# Reshaping an antibody interface against a DUF3805 protein

The target is a DUF3805 domain-containing protein from a Gammaproteobacteria bacterium, possibly one domain of the full protein.

Target sequence: MKTFESNTWSINLPDDWDEEHDDEGVTLFNPHGSGALEISAVERDEVVDDGFLEFMAAEHLEAGAEPSEVEFGDFEGLEFGYGGDDDNYWREWYLRADNLMLYITYHCPLADEGGEDDEVDAILETLTLL

The site is mostly β-strand, bordered by loops and helix. It is rich in aspartate and glutamate, with aromatic and aliphatic side chains among them.

The starting binder is an antibody Fv: VH: QVQLQHSGGGLEQPGGSLRISCAASGFTYGNYSSSWVRQAPGKGLQWVSTIRSLTGDIHYADSVRGRFTVSRDTSKNMVYLQMNSLRVEDTALYYCVKGRPRIIFWGQGTLVTVSS VL: DIQMTQSPATLSVSPGETVTLSCRASQSISKQLAWYRHKAGQAPMILVSGASSRASGAPARFSGSGYGTEFTLTITSLQSEDFAVYYCLQYAESPRTFGQGTKVEVK

Residues are numbered sequentially along each chain, not by an antibody numbering scheme. Every structure and every shift in binding described here is computed rather than measured.

## 1. Heavy-chain R52N

The predicted outcome for heavy-chain R52N is a gain of affinity. In CDR-H2, the arginine forms a salt bridge with target D23, hydrogen-bonds to its backbone and lies against target E24. Asparagine only grazes E24. Elsewhere, light-chain R96 gains a salt bridge to target E24, and heavy-chain Y32 meets target Y103. The shorter side chain may let other residues settle more favorably. This variant becomes the incumbent.

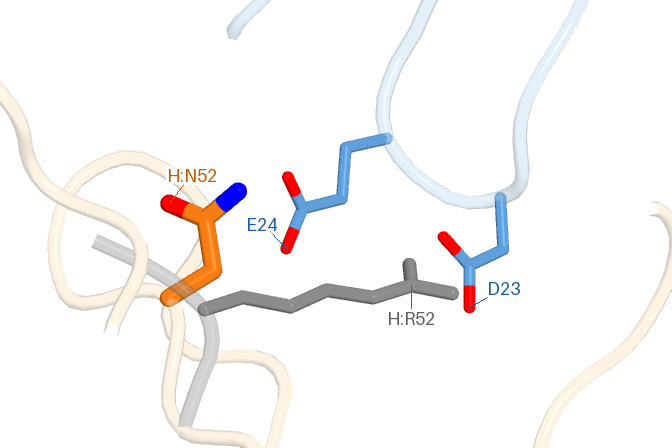
Heavy-chain R52N beside target D23 and E24, with the old side chain gray, the new one orange and target residues blue. In every panel, a dashed line is a polar contact in that particular model; a bond that most other predictions lack is treated as absent in the text.

## 2. Heavy-chain R102W

Swap in heavy-chain R102W and the binder is predicted to end up far weaker. The CDR-H3 arginine rests on target T27 and F29. The variant cannot be placed reliably on the target, so there are no new contacts to explain the loss. The incumbent stays.

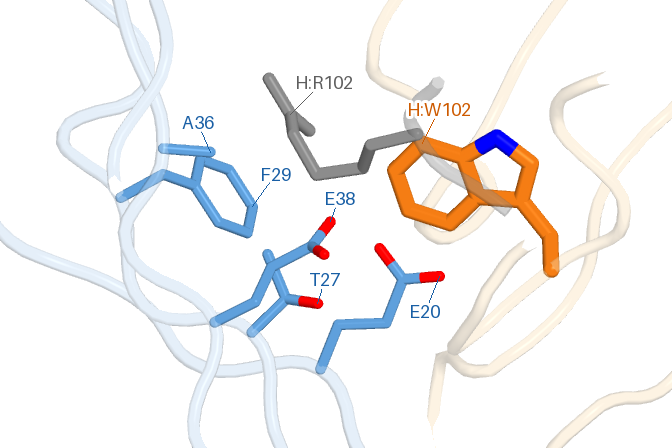
Heavy-chain R102W, with the variant laid onto the earlier design's pose, near target E20, T27, F29, A36 and E38.

## 3. Heavy-chain T28P and light-chain K31R

My read on heavy-chain T28P with light-chain K31R: a predicted gain in affinity. In CDR-H1, threonine only brushes target H60 and Y82, whereas proline sits against Y82. In CDR-L1, arginine repeats lysine's salt bridge to target D18 and hydrogen bond to the target E19 backbone. Heavy-chain P101 also gains contact with target D22. Proline against an aromatic ring is plausibly useful, but neither change is tested alone. Both carry forward.

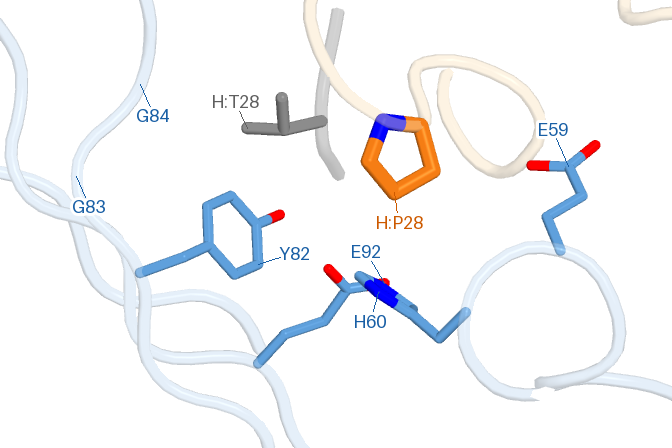
Heavy-chain T28P near target E59, H60, Y82 and E92.

## 4. Heavy-chain G26Y and I103H

For heavy-chain G26Y with I103H, the prediction is essentially unchanged affinity. Tyrosine in CDR-H1 reaches target G84 and D85, where glycine has no lasting contact. Histidine in CDR-H3 keeps isoleucine's packing against target W90 and H107 and adds hydrogen bonds to target D86 and N88. The new contacts may only repay the cost of taking polar groups out of water. Neither change is kept.

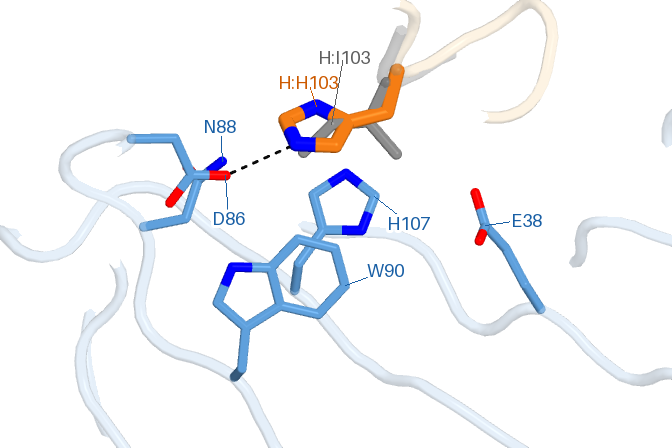
Heavy-chain I103H among target E38, D86, N88, W90 and H107.

## 5. Light-chain S49A

With light-chain S49A, the variant is expected to bind much like the incumbent. This framework serine skims target E20, and alanine makes no steady contact, so the hydroxyl seems to matter little. Heavy-chain R100 gains salt bridges to target E24 and E38 without evident benefit. Serine stays.

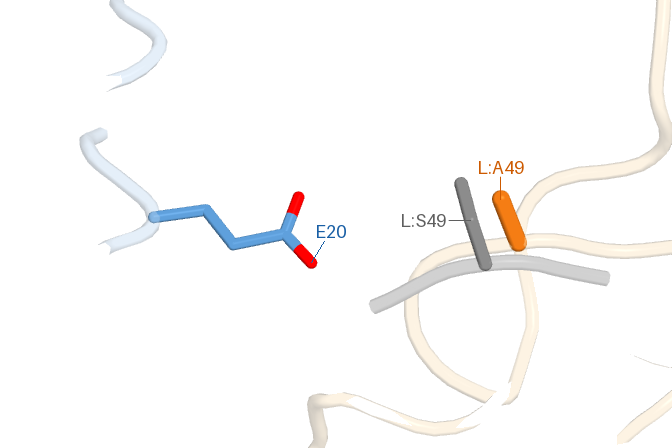
Light-chain S49A near target E20.

## 6. Heavy-chain R100Y

My read on heavy-chain R100Y: a predicted loss in affinity. Tyrosine preserves this CDR-H3 position's contact with target E38 and hydrogen bond to target S40, but gives up the salt bridge to target D22. Heavy-chain P101 also leaves D22. Although light-chain R96 picks up a bridge to that aspartate, these acidic surroundings appear to favor a positive charge at heavy-chain position 100. The change is dropped.

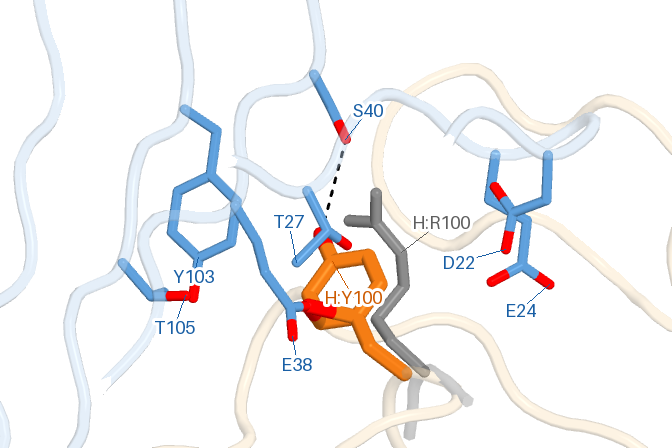
Heavy-chain R100Y among target D22, E24, E38 and S40.

## 7. Heavy-chain L54F

The computed outcome for heavy-chain L54F is a loss of affinity. The CDR-H2 leucine nestles against target V42 and Y103. Phenylalanine keeps both and adds target M56, so the contacts alone do not explain the result. A rigid ring may fit this hydrophobic patch less comfortably than a branched chain. Leucine stays.

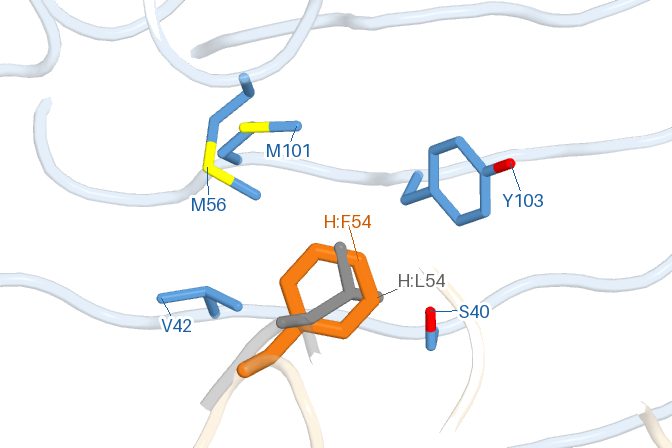
Heavy-chain L54F near target V42, M56, M101 and Y103.

## 8. Light-chain R96H

Swap in light-chain R96H and the modelled binding weakens. The CDR-L3 salt bridge to target D23 becomes a hydrogen bond, while heavy-chain P101 and F105 lose touch with target D22 and D86, respectively. Histidine, shorter and mostly neutral, is probably a poorer partner for this acidic loop. The incumbent stands.

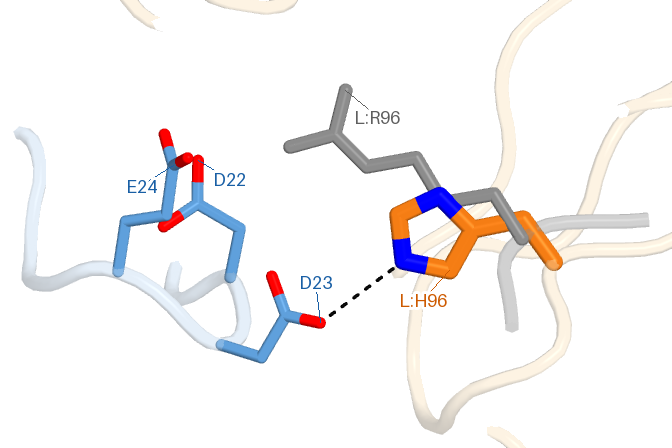
Light-chain R96H beside target D22, D23 and E24.

## 9. Heavy-chain L54K

My read on heavy-chain L54K: a large predicted loss in affinity. Lysine retains leucine's contacts with target V42 and Y103 and adds target S40, while light-chain Q32 loses its hydrogen bond to the target H21 backbone. Burying a charge in a hydrophobic patch is the likely cost. Together with the phenylalanine variant, this suggests that both shape and nonpolar character matter here. The change is dropped.

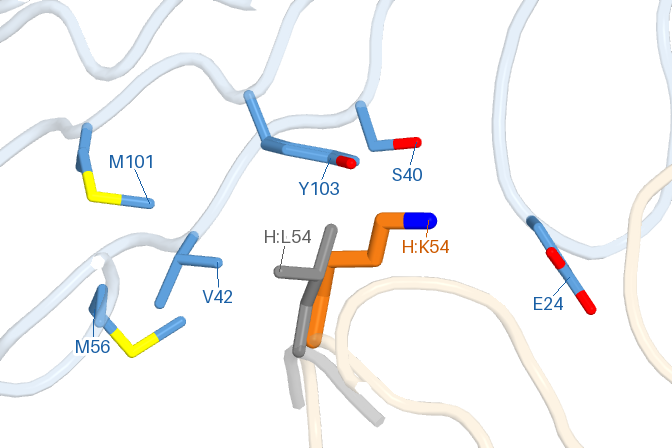
Heavy-chain L54K near target S40, V42, M56, M101 and Y103.

## 10. Heavy-chain N31L and light-chain Q32S

For heavy-chain N31L with light-chain Q32S, the prediction is a gain of affinity. The CDR-H1 asparagine hydrogen-bonds to target Y94 and touches target Y103. Leucine instead packs against both tyrosines and target M56, a group well suited to a nonpolar side chain. In CDR-L1, serine keeps glutamine's hydrogen bond to the target H21 backbone but sheds its packing there.

Heavy-chain L54 also gains target S40, A41 and M101, while heavy-chain P101 and F105 draw away from target D22 and D86. Fuller coverage of the hydrophobic patch may explain the gain, though the credit belongs to the pair. Both enter the incumbent.

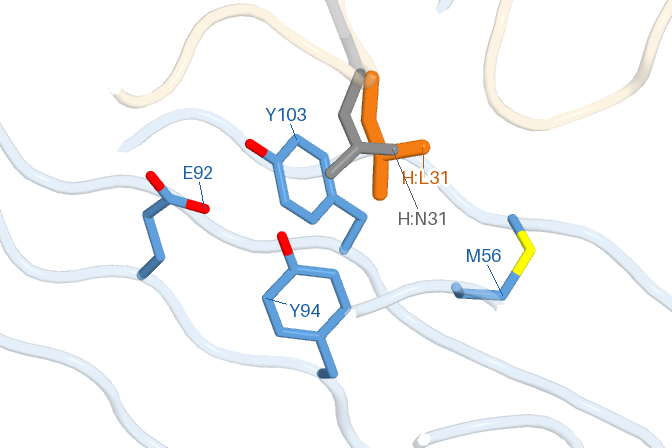
Heavy-chain N31L among target M56, E92, Y94 and Y103.

## 11. Light-chain S94A

Put in light-chain S94A and predicted binding stays about level with the incumbent. The CDR-L3 serine hydrogen-bonds to target D23, which alanine scarcely reaches. That bond seems dispensable, perhaps because light-chain R96 already pairs with the same aspartate. The change is not kept.

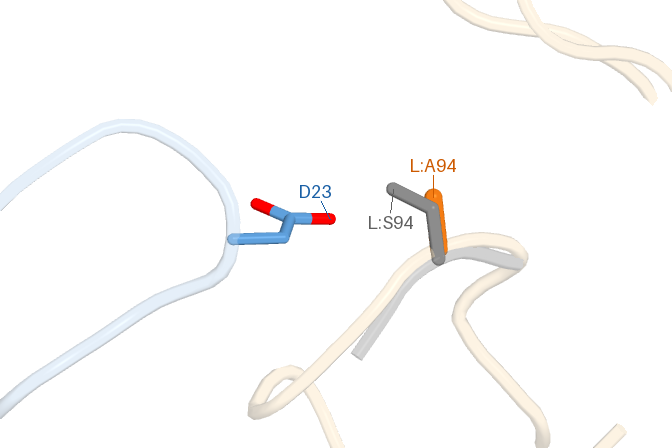
Light-chain S94A beside target D23.

## 12. Heavy-chain F105L

My read on heavy-chain F105L: no real difference in computed affinity. Neither side chain holds a steady target contact from this CDR-H3 position, which fits the flat result. Heavy-chain Y32 gains target Y103, while heavy-chain L54 loses target A41 and M101. Phenylalanine stays.

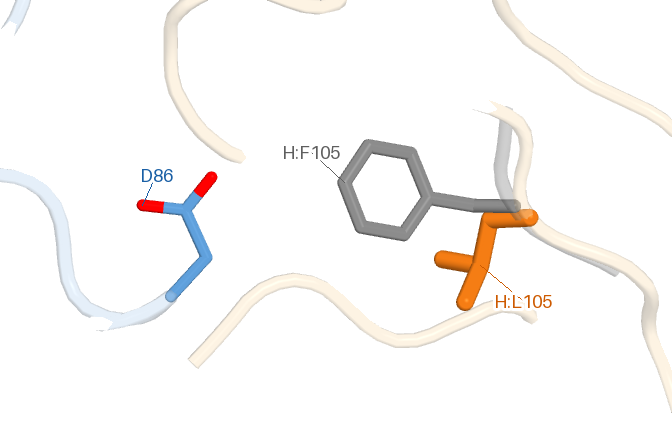
Heavy-chain F105L near target D86.

## 13. Heavy-chain P101S

The predicted outcome for heavy-chain P101S is a gain of affinity. Proline only grazes target E20 and D22, whereas serine hydrogen-bonds to D22. A small donor suits these carboxylates, and removing proline may also relax CDR-H3. Farther off, heavy-chain Y29 meets target E92, and the heavy-chain G30 backbone bonds to target H60 and E92, although light-chain R96 loses its bridge to target E24. This variant becomes the incumbent.

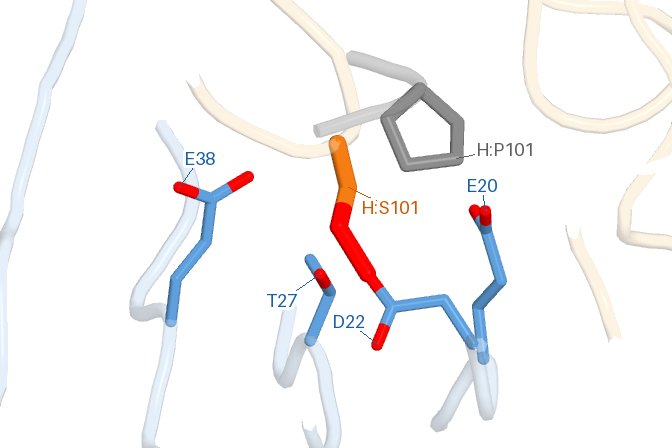
Heavy-chain P101S among target E20, D22, T27 and E38.

## 14. Heavy-chain S33R

Swap in heavy-chain S33R and the variant is expected to bind about as well as the incumbent. The CDR-H1 serine's hydrogen bond to target E24 gives way to salt bridges with target D23 and E24. In the same loop, heavy-chain Y29 trades target W90 and E92 for H60, and heavy-chain G30 loses its bond to H60. That rearrangement may cancel any benefit from the charge. Serine stays.

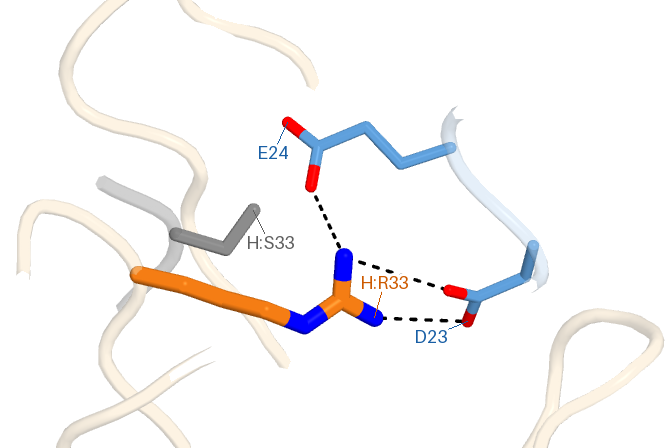
Heavy-chain S33R beside target D23 and E24.

## 15. Light-chain Y91R

My read on light-chain Y91R: no real difference in predicted affinity. The CDR-L3 tyrosine hydrogen-bonds to target E20 and lies against target E20 and D22. Arginine leaves E20 and forms salt bridges with target D22 and E24, while the backbone bond to target D23 persists. This looks like an even exchange of acidic partners. The incumbent stands.

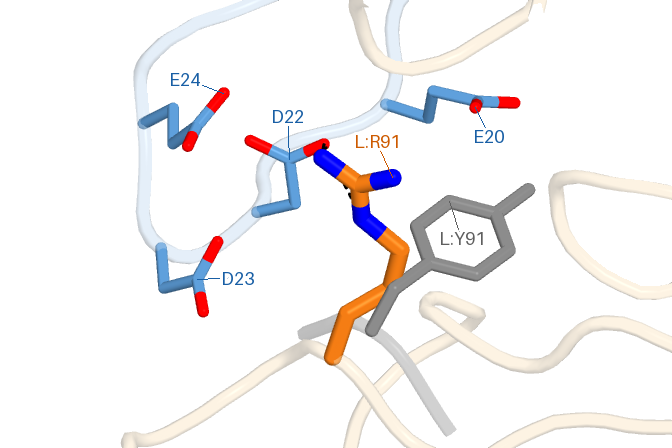
Light-chain Y91R among target E20, D22, D23 and E24.

## 16. Heavy-chain Y29F

For heavy-chain Y29F, the computed outcome is a gain of affinity. Tyrosine contacts target W90, E92 and T105. Phenylalanine gives these up, and its backbone hydrogen-bonds to target E59. The heavy-chain G30 backbone also switches to E59 from target H60 and E92. Heavy-chain P28 moves from target W90 to H60, and heavy-chain L31 takes up W90. Losing the hydroxyl seems to reseat CDR-H1 as a whole, which may be the source of the gain. The change carries forward.

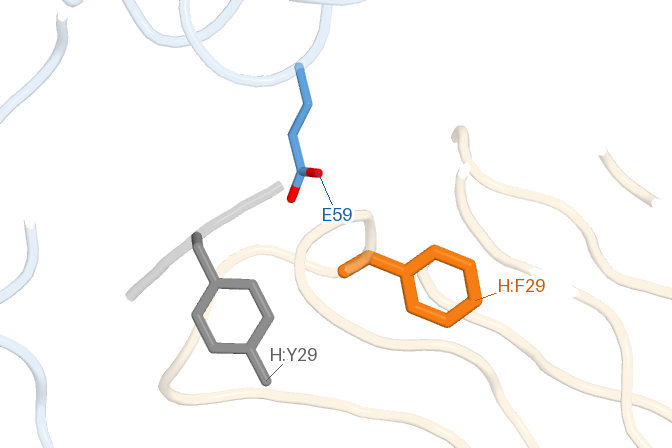
Heavy-chain Y29F near target E59, with the old binder laid onto the new pose.

## 17. Heavy-chain R102W and light-chain A92L

Combine heavy-chain R102W with light-chain A92L and the binder is predicted to end up far weaker. Arginine leans on target F29, while tryptophan spreads across target E20, T27, F29 and A36 and hydrogen-bonds to E20. In CDR-L3, leucine touches target H21 just as alanine does. Heavy-chain V2, Y32 and L54 lose target D86, E38 and M56, respectively.

Tryptophan is the likelier cause, since it also fares badly alone in variant 2. It removes a positive charge near an acidic surface, and its bulk may displace the rest of the interface. Neither change is kept.

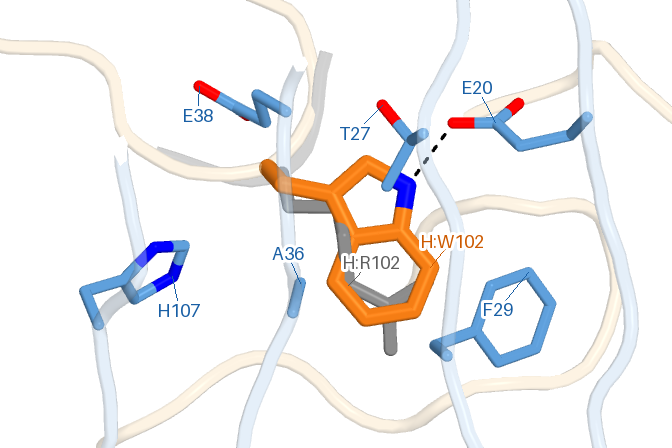
Heavy-chain R102W among target E20, T27, F29 and A36.

## The resulting design

The best design is variant 16, with a confidently modelled interface and far better predicted binding than the start. It carries heavy-chain T28P, Y29F, N31L, R52N and P101S, plus light-chain K31R and Q32S.

Final sequence: VH: QVQLQHSGGGLEQPGGSLRISCAASGFPFGLYSSSWVRQAPGKGLQWVSTINSLTGDIHYADSVRGRFTVSRDTSKNMVYLQMNSLRVEDTALYYCVKGRSRIIFWGQGTLVTVSS VL: DIQMTQSPATLSVSPGETVTLSCRASQSISRSLAWYRHKAGQAPMILVSGASSRASGAPARFSGSGYGTEFTLTITSLQSEDFAVYYCLQYAESPRTFGQGTKVEVK

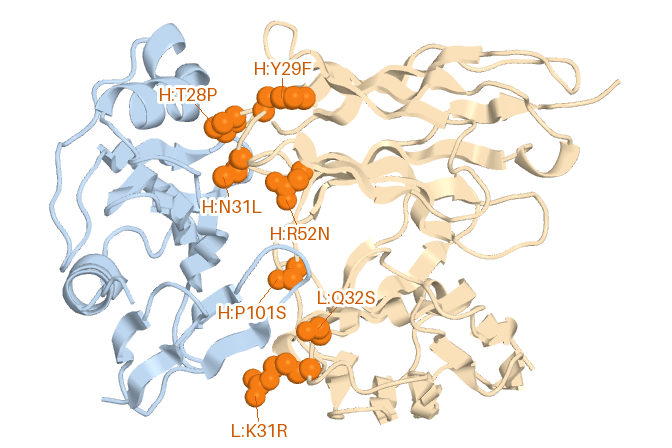
The whole final complex, with the target pale blue, the binder pale orange and side chains that differ from the start as orange spheres.

## What this target wants

Along the target's acidic stretch from D18 to E24, the predictions favor arginine at particular places: heavy-chain R100 against target D22 and light-chain R96 against target D23. Light-chain R31 pairs with target D18, as lysine also does. Small hydrogen-bond donors fit in between, notably heavy-chain S101, which bonds to target E20 in the final design. More positive charge is not automatically useful. Arginine brings no predicted gain at heavy-chain 33 or light-chain 91, and asparagine is preferred to it at heavy-chain 52.

On the nonpolar part of the site, the favored design places heavy-chain L54 against target V42, M56, M101 and Y103, and heavy-chain I103 against target W90 and H107. In CDR-H1, the predictions favor phenylalanine over tyrosine at heavy-chain 29, with the loop backbone bonded to target E59. Heavy-chain P28 and L31 add packing on target rings, though each is supported only as half of a pair.

The predictions argue against phenylalanine and especially lysine at heavy-chain 54, tyrosine at heavy-chain 100, histidine at light-chain 96, and tryptophan in place of heavy-chain R102 beside target F29. Overall, they favor side chains matched to the local shape and charge over larger ones that simply touch more of the target.